Side-chain substitutions in a minibinder against a PduT-related protein

The target was a protein from Desulfocapsaceae related to the propanediol utilization protein PduT, or possibly one domain of it.

Target sequence: MQNRGNMKKNQEIDTLGVVESATIAAGVALTDTMLKVADVELLQATTICSGRYMIYISGDCAAVTAAVQAAEGSGRKILGSYVLSNVSPELVSFLRKGTVVKEVESLAVVECRNVSSGIAAADKALKSSAVCLARLVTGQGINGKSYFVISGDVASVGEAAKVAESVLGKNLIEVVIIPQPHASVVRSLVKGVRL

Starting binder sequence: SEEEEELKDDVRQLLRLMEDYIRFTRRKARRAKSEGERRHLLRIFRAKQERNARNTRAILRELPEDEEVRRFRRELERLMRETEEVAG

Co-folded model of the target and the binder:
């Protein structure tokens, strides 16, 4: 993180802003607008499959809210936008570098129609019970869908999955819970390696 | 080696996550609206920190002992002590 160069580089992330643009060109413009209207950090802005664009920002709640509201008020086509206050440290850690999980008891796999709702569901699930984030795939190679994998004991995984279903509503494609998954399944879904 | 440096990066990430969870949990506990809400939060926190510690120890067992690995072990012990202080 040495390339940030000021006092804000070491501040704890309080709030995550997520904007899913329907088009790439609009997404680039939205990113610029959001960074200009408020004191926020750009965590990631990237294309995803189906020609969409994801924008992730962080900062204090007021700044992130202002940036997301500016995006919502732009008139550009947005498939989803969220302000995730008191965002889970696990989600932020994953968005920066990926998640490391070595031991898995039970898994839930939650598949979502788009990325932004999947991110919001993952945040709520992670905060609702004693689970960890084992994988999060945001749109690449899966036609702009997302999915995430959480692990924990079967009761915790079940509780978190129900929360995710409630957040997703119509954006839920499918959820499965696998108690004591086969080791080969774990290896295929959960990696200790980051990009 | 490159493989060893990747494992060390994984340890650094896990230790950072554990520290971030301590700060997150202190903030949330101050804002809790009931003792029941506070206890639930702390139970989740303790369970997550214990899992993070187990993952960290598993990785450290795969690394040759050098000064950095010894520092990682000391930091993990410090974070677990702080976890108990926050959760107790």
């Amino acid at each position: 993180m040495q390339n940030r160069g000021n006092m804000k580089k070491n501040q704890e992330i309080d709030t995550l802003g997520v904007v899913e643009s329907a088009t790439i060109a609009a997404g680039v413009a939205l990113t610029d607008t959001m960074l200009k209207v408020a004191d926020v950090e750009l965590l990631q802005a990237t294309t995803i499959c189906s020609g969409r664009y994801m924008i992730y920002i962080s900062g204090d709640c007021a700044a992130v809210t202002a940036a997301v509201q500016a995006a919502e008020g732009s008139g550009r086509k947005i498939l989803g936008s969220y302000v995730l206050s008191n965002v889970s440290p696990e989600l932020v850690s994953f968005l920066r570098k990926g998640t490391v999980v070595k031991e898995v008891e039970s898994l839930a796999v939650v598949e979502c129609r788009n990325v932004s709702s999947g991110i919001a569901a993952a945040d709520k699930a992670l905060k609702s019970s004693a689970v960890c984030l084992a994988r999060l795939v945001t749109g690449q190679g899966i036609n702009g869908k997302s999915y995430f994998v959480i692990s924990g004991d079967v009761a915790s995984v079940g509780e978190a999955a129900k929360v995710a279903e409630s957040v997703l509503g119509k954006n839920l494609i499918e959820v499965v819970i696998i108690p004591q998954p086969h080791a080969s399944v774990v290896r295929s879904l959960v990696k200790g390696v980051r990009l | 080696s490159e493989e060893e440096e990747e494992l060390k990066d994984d340890v650094r990430q896990l230790l950072r996550l554990m520290e971030d969870y301590i700060r997150f949990t202190r903030r949330k506990a101050r804002r809790a609206k009931s003792e029941g809400e506070r206890r639930h939060l702390l139970r989740i926190f303790r369970a997550k920190q214990e899992r993070n510690a187990r993952n960290t120890r598993a990785i450290l067992r795969e690394l040759p002992e050098d000064e950095e690995v010894r520092r990682f072990r000391r930091e993990l012990e410090r974070l677990m002590r702080e976890t108990e202080e926050v959760a107790g």

All structures and binding outcomes here were computed predictions, and none was checked by experiment.

Trial 1 introduced D10E and K28N into the binder's first helix and gave a better predicted binder than the starting design. Binder Glu10 rested against target Val100, as the shorter aspartate had. At position 28, lysine had simply leaned on target Asn86, whereas asparagine formed a hydrogen bond with it. Two amides make natural partners, since each can donate and accept, but the trial could not assign the gain to either substitution. This design became the template, the running best on which further changes were made.

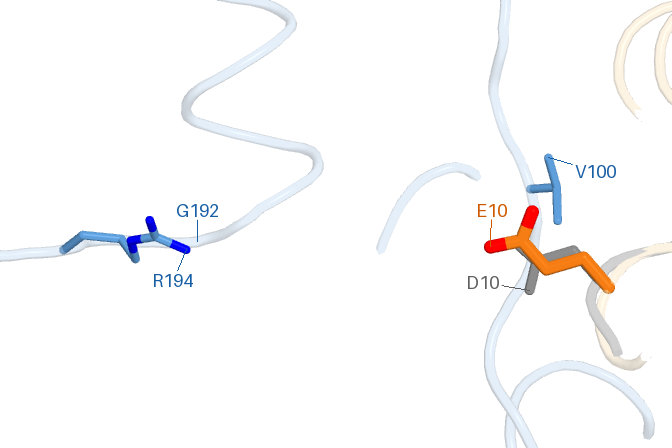
D10E beside target Val100, Gly192 and Arg194, with the old side chain in gray, the new one in orange and the target residues in blue. These views use one predicted model apiece and draw its polar contacts as dashes; the description keeps to bonds found in a majority of the models.

In trial 2, Q13H in the first helix and A47S in the second were together predicted to be strongly deleterious. Binder Gln13 had hydrogen-bonded to target Ser93 and the backbone of Gly98 while lying against Lys97. Histidine preserved the Ser93 and Lys97 contacts but not the bond to Gly98, and binder Phe24 parted from target Lys127. Position 47 only grazed target Ala130, whether as alanine or serine. The rigid imidazole ring may have fitted poorly, though the cause remained unresolved. Neither substitution was kept.

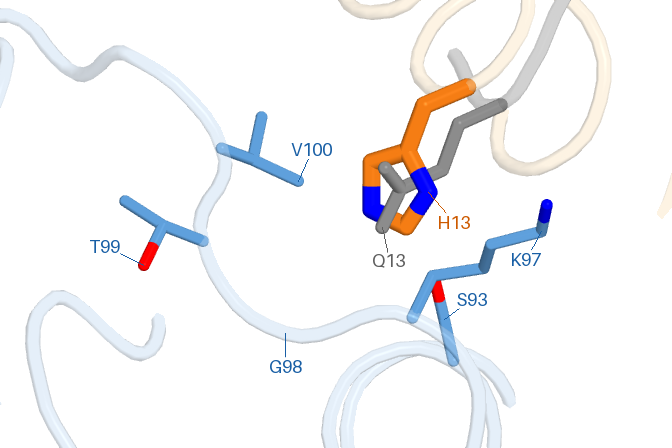
Q13H with target Ser93 and the stretch from Lys97 to Val100.

Trial 3 combined R23M and F24L in the first helix, producing a much poorer predicted binder. Binder Met23 made fuller contact with target Glu12 than arginine had, while binder Arg27 switched its salt bridge from Glu12 to target Asp14, and binder Ile44 gained contact with target Ser128. Binder Leu24 still met target Asn86 and Pro89 but no longer reached Lys127. This suggested that the site preferred a broad aromatic face to a smaller aliphatic group, although the rearranged charges could also have mattered. The template stood.

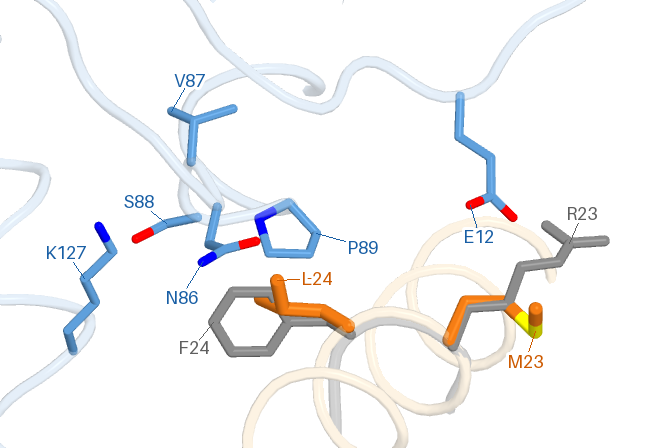
F24L and R23M near target Glu12, Asn86, Pro89 and Lys127.

L17H and R27N, the first-helix substitutions of trial 4, were predicted to be highly deleterious and were discarded. In the template, binder Leu17 lay against target Pro89 and Glu90, and binder Arg27 formed a salt bridge with target Glu12 and a hydrogen bond with Asn86. The variant could not be placed reliably on the target, so its contacts were unknown. Putting a polar ring against proline and removing a long cationic side chain were both plausible costs.

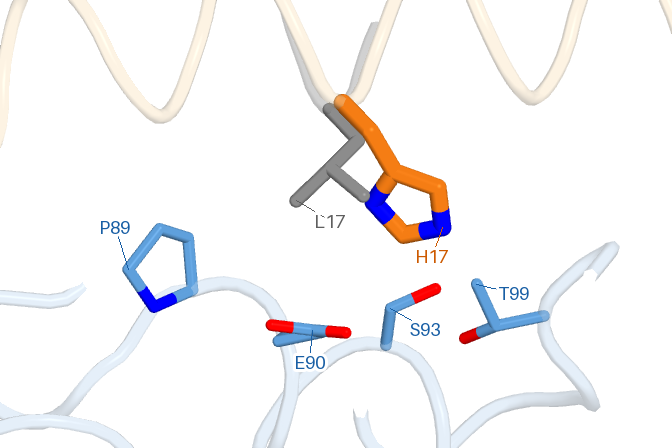
L17H with target Pro89, Glu90, Ser93 and Thr99.

Trial 5 made Y21V and F24W in the first helix, and the pair was predicted to be beneficial. Binder Val21 still touched target Pro89 but gave up the tyrosine's contact and hydrogen bond with Glu90. Binder Trp24 covered target Asn86, Pro89 and Lys127, as phenylalanine had, and added hydrogen bonding to Asn86 and to the backbone at Asn86 and Val87. Elsewhere, binder Arg23 paired with target Glu12, binder Asn55 bonded to the backbone of target Lys102, and binder Lys48 settled against target Glu90 while losing its bond to the Val131 backbone. An indole offers both a wide face and an NH donor, which probably suited this partly polar site, but its effect was not separated from that of the valine. Both substitutions entered the template.

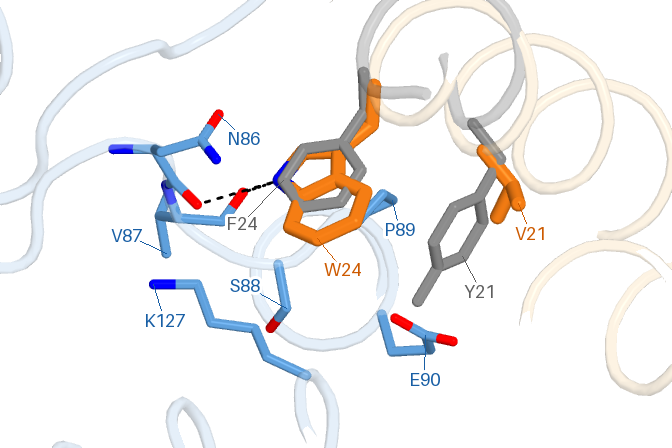
F24W and Y21V alongside target Asn86 through Glu90 and Lys127.

Trial 6, E3G with the reversion E10D, was predicted to be neutral. Position 3, near the binder's amino terminus, had no lasting contact in either form. Binder Asp10 stayed on target Val100 but formed a salt bridge with Arg194 in place of Lys102, and binder Arg23 lost its pairing with target Glu12. Either acid therefore seemed acceptable at position 10, perhaps because each could find a cationic partner. The template retained Glu3 and Glu10.

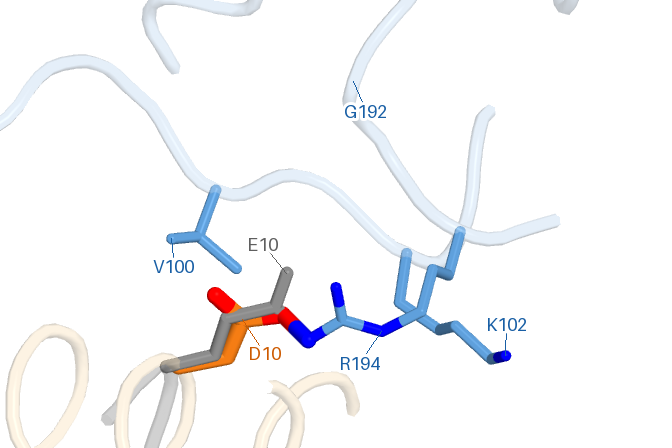
E10D among target Val100, Lys102, Gly192 and Arg194.

With L17M and R27Y in the first helix, trial 7 yielded a poorer predicted binder. Binder Met17 touched target Pro89 and Glu90 just as leucine had. Binder Tyr27 lay on target Ile13 and lacked the arginine's links to Glu12 and Asn86. Binder Arg23 also lost Glu12, and binder Val21 left target Pro89. New contacts appeared, including binder His40 with the backbone of target Ser128 and binder Glu62 with target Arg194, but evidently did not compensate. The loss of charge pairing at Glu12 was a reasonable but unproven explanation, and the pair was dropped.

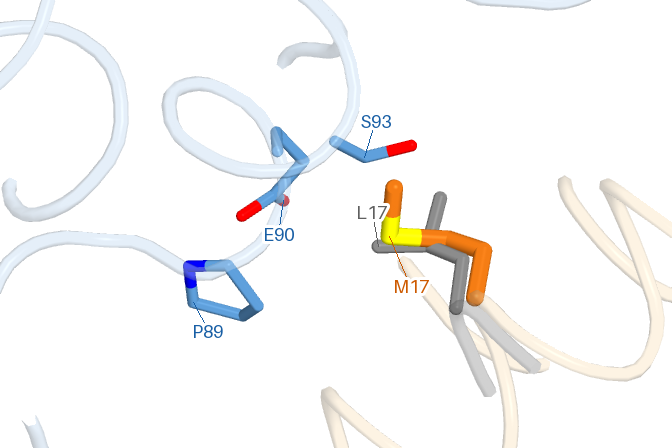
L17M next to target Pro89, Glu90 and Ser93.

Trial 8 placed E6D and R16F in the first helix and left predicted binding essentially unchanged. Neither acid at position 6 engaged the target consistently. Binder Arg16 had sat close to target Arg96, and phenylalanine removed that meeting of positive charges without finding a stable contact of its own. Relieving an apparent repulsion thus brought no evident benefit, and the template stayed as it was.

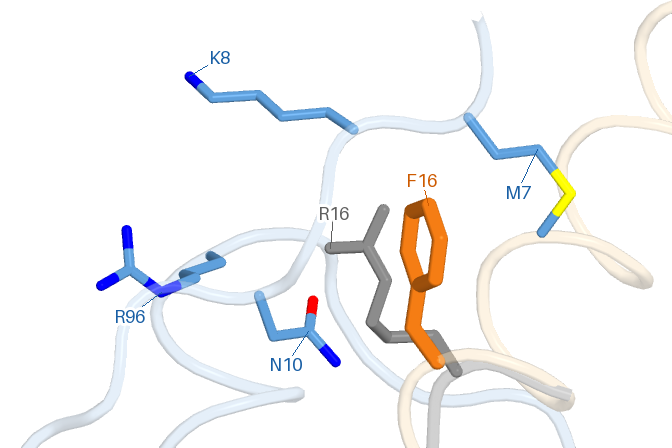
R16F with target Met7, Lys8, Asn10 and Arg96.

The lone substitution of trial 9, E4V, was predicted to be neutral and was not adopted. This position at the start of the first helix made no persistent contact with the target before or after. The salt bridge between binder Arg23 and target Glu12 disappeared without apparent cost, as in trial 6, which suggested that it contributed little.

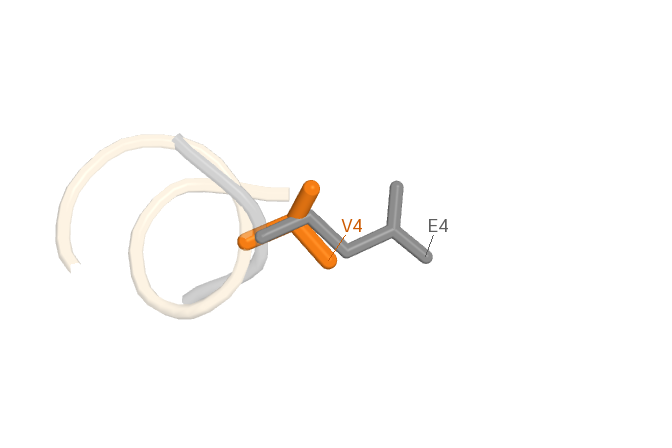
E4V on the binder, with no target residue near enough to be drawn.

In trial 10, D9E made the design a poorer predicted binder. Binder Asp9, in the first helix, had no regular partner on the target, whereas the longer glutamate reached target Lys97 and formed a salt bridge. The contacts did not explain the decline, but the trial showed that an added ion pair need not improve an interface. Asp9 remained in the template.

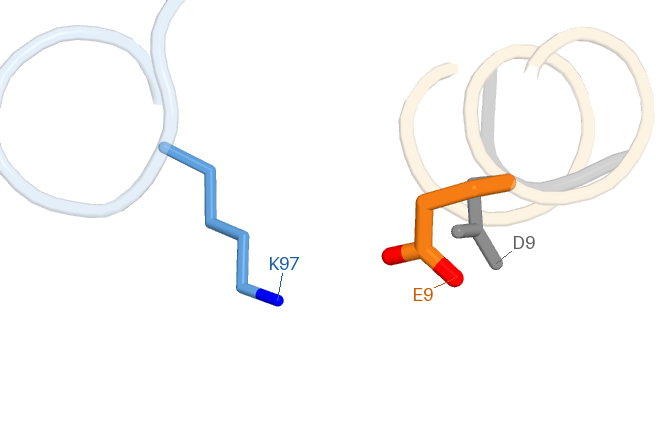
D9E and target Lys97.

Trial 11 tested K48R in the second helix, a substitution predicted to be strongly deleterious. Binder Lys48 had formed a salt bridge with target Glu90, donated a hydrogen bond to the Leu126 backbone and lain along Glu90 and Ala130. Arginine kept the interactions with Glu90 and Leu126 and added a bond to the Ser129 backbone, but lost the contact with Ala130. Because the charge was conserved, shape was the likely cause: a wide, flat guanidinium group may not have fitted where the compact amine did. Lysine was retained.

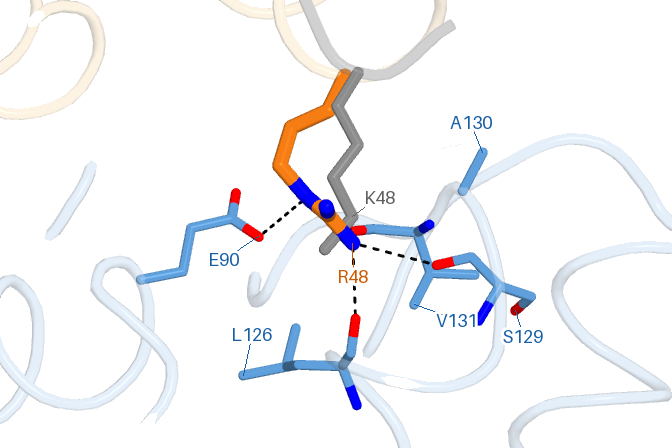
K48R surrounded by target Glu90, Leu126, Ser129, Ala130 and Val131.

Q13I, made alone in trial 12, gave a better predicted binder. Binder Ile13 kept the glutamine's contacts with target Lys97 and Val100 while giving up its hydrogen bonds to Ser93 and the Gly98 backbone. Those bonds were evidently dispensable, so the missing Gly98 bond alone was an unlikely explanation for trial 2. A compact hydrophobic group probably suited the valine and the aliphatic stem of the lysine, and it avoided the cost of stripping water from an amide. Ile13 joined the template.

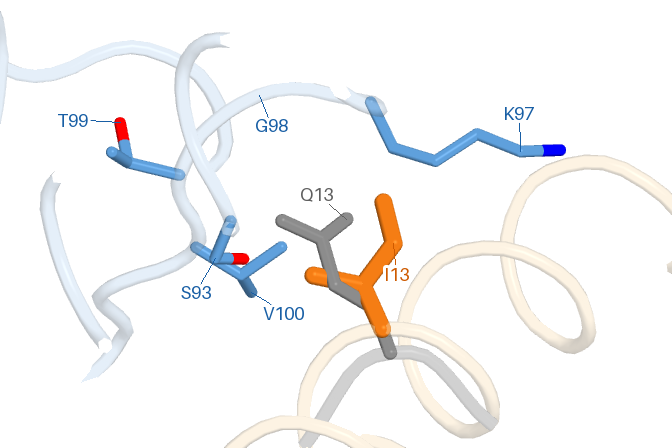
Q13I facing target Ser93, Lys97, Gly98, Thr99 and Val100.

Trial 13 paired I13M with N55Q in the second helix, and the result was a far poorer predicted binder. Binder Met13 spread onto target Gly98 and Thr99 as well as Lys97 and Val100. Binder Gln55 preserved the asparagine's bonds to the backbone of target Lys102 and Glu103 and came to rest against Glu103 too. Binder Lys48 regained its bond to the target Val131 backbone, but salt bridges were lost between binder Asp20 and target Arg96 and between binder Arg51 and target Glu105. The longer side chains may have shifted the helices at the expense of more distant contacts, though neither could be blamed individually. Both were rejected.

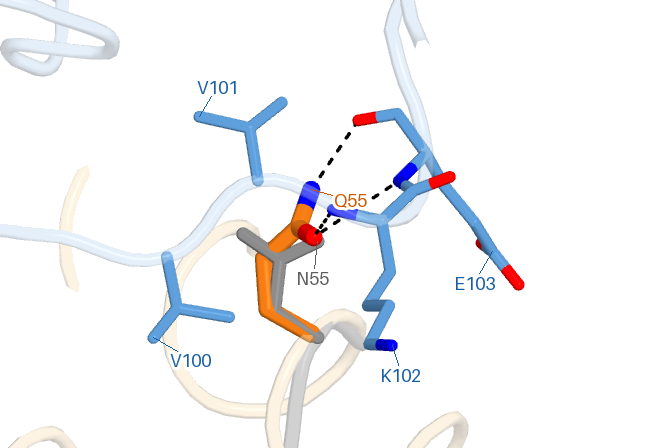
N55Q beside target Val100, Val101, Lys102 and Glu103.

In trial 14, R16A was predicted to be deleterious. Binder Arg16 had lain against target Asn10, despite the nearby positive charge of target Arg96. Alanine only brushed Asn10, and binder Asp20, a helical turn away, lost its salt bridge with Arg96. These were the visible changes, though not necessarily the cause, and the template kept its arginine.

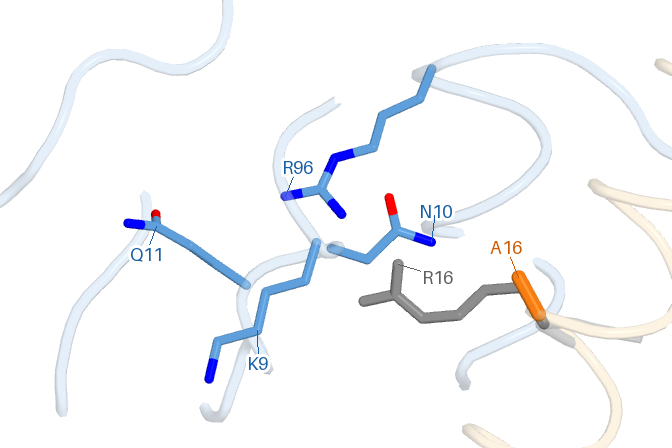
R16A with target Lys9, Asn10, Gln11 and Arg96.

Trial 15 made R16G at the same position, which was predicted to be neutral. Glycine had no sustained contact with the target, and binder Asp20 again lost target Arg96. Since glycine gave up at least as much as alanine without the penalty, the lost contacts could not account for the difference between the two trials. The substitution was not carried forward.

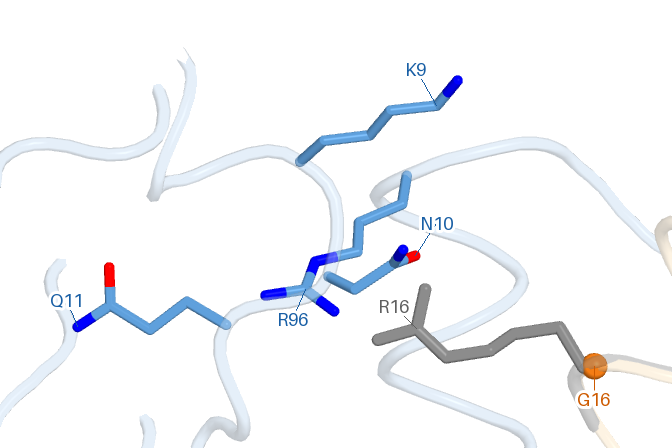
R16G near target Lys9, Asn10, Gln11 and Arg96.

The best design overall was the template established in trial 12, carrying D10E, Q13I, Y21V, F24W and K28N. It was a far better predicted binder than the starting design, and its interface was modelled with confidence.

Final binder sequence: SEEEEELKDEVRILLRLMEDVIRWTRRNARRAKSEGERRHLLRIFRAKQERNARNTRAILRELPEDEEVRRFRRELERLMRETEEVAG

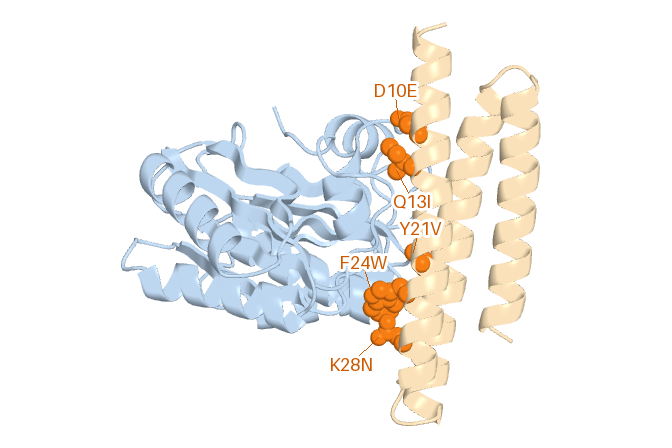
The whole final complex, with the target in pale blue, the binder in pale orange and the side chains that differ from the start as orange spheres.

Against this target, the predictions favored a first helix with hydrophobic side chains at binder positions 13 and 14 on target Val100, and at 17 and 21 on target Pro89. Isoleucine at 13 was the only gain traced to a single substitution. Around target Asn86 and Glu12, the favored arrangement was a large aromatic donor at binder position 24, arginine at 27 and asparagine at 28, although the evidence came from paired substitutions. Either acid served at position 10, and changes at 3, 4 and 6 made little difference.

On the second helix, the predictions clearly favored lysine over arginine at position 48, between target Glu90, Leu126 and Ala130. The best model also placed binder Ile44 on the target's Ser128 to Ala130 segment, binder Arg51 against target Glu105, and binder Asn55 on the backbone of target Lys102 and Glu103, though none of these was varied alone. The predictions argued against K48R, D9E and R16A individually, and against combinations that put histidine at 13 or 17, shrank the ring at 24 to leucine, removed Arg27 or lengthened the side chains at 13 and 55. They appeared to reward a close fit of shape and chemistry more than the mere addition of a hydrogen bond or salt bridge.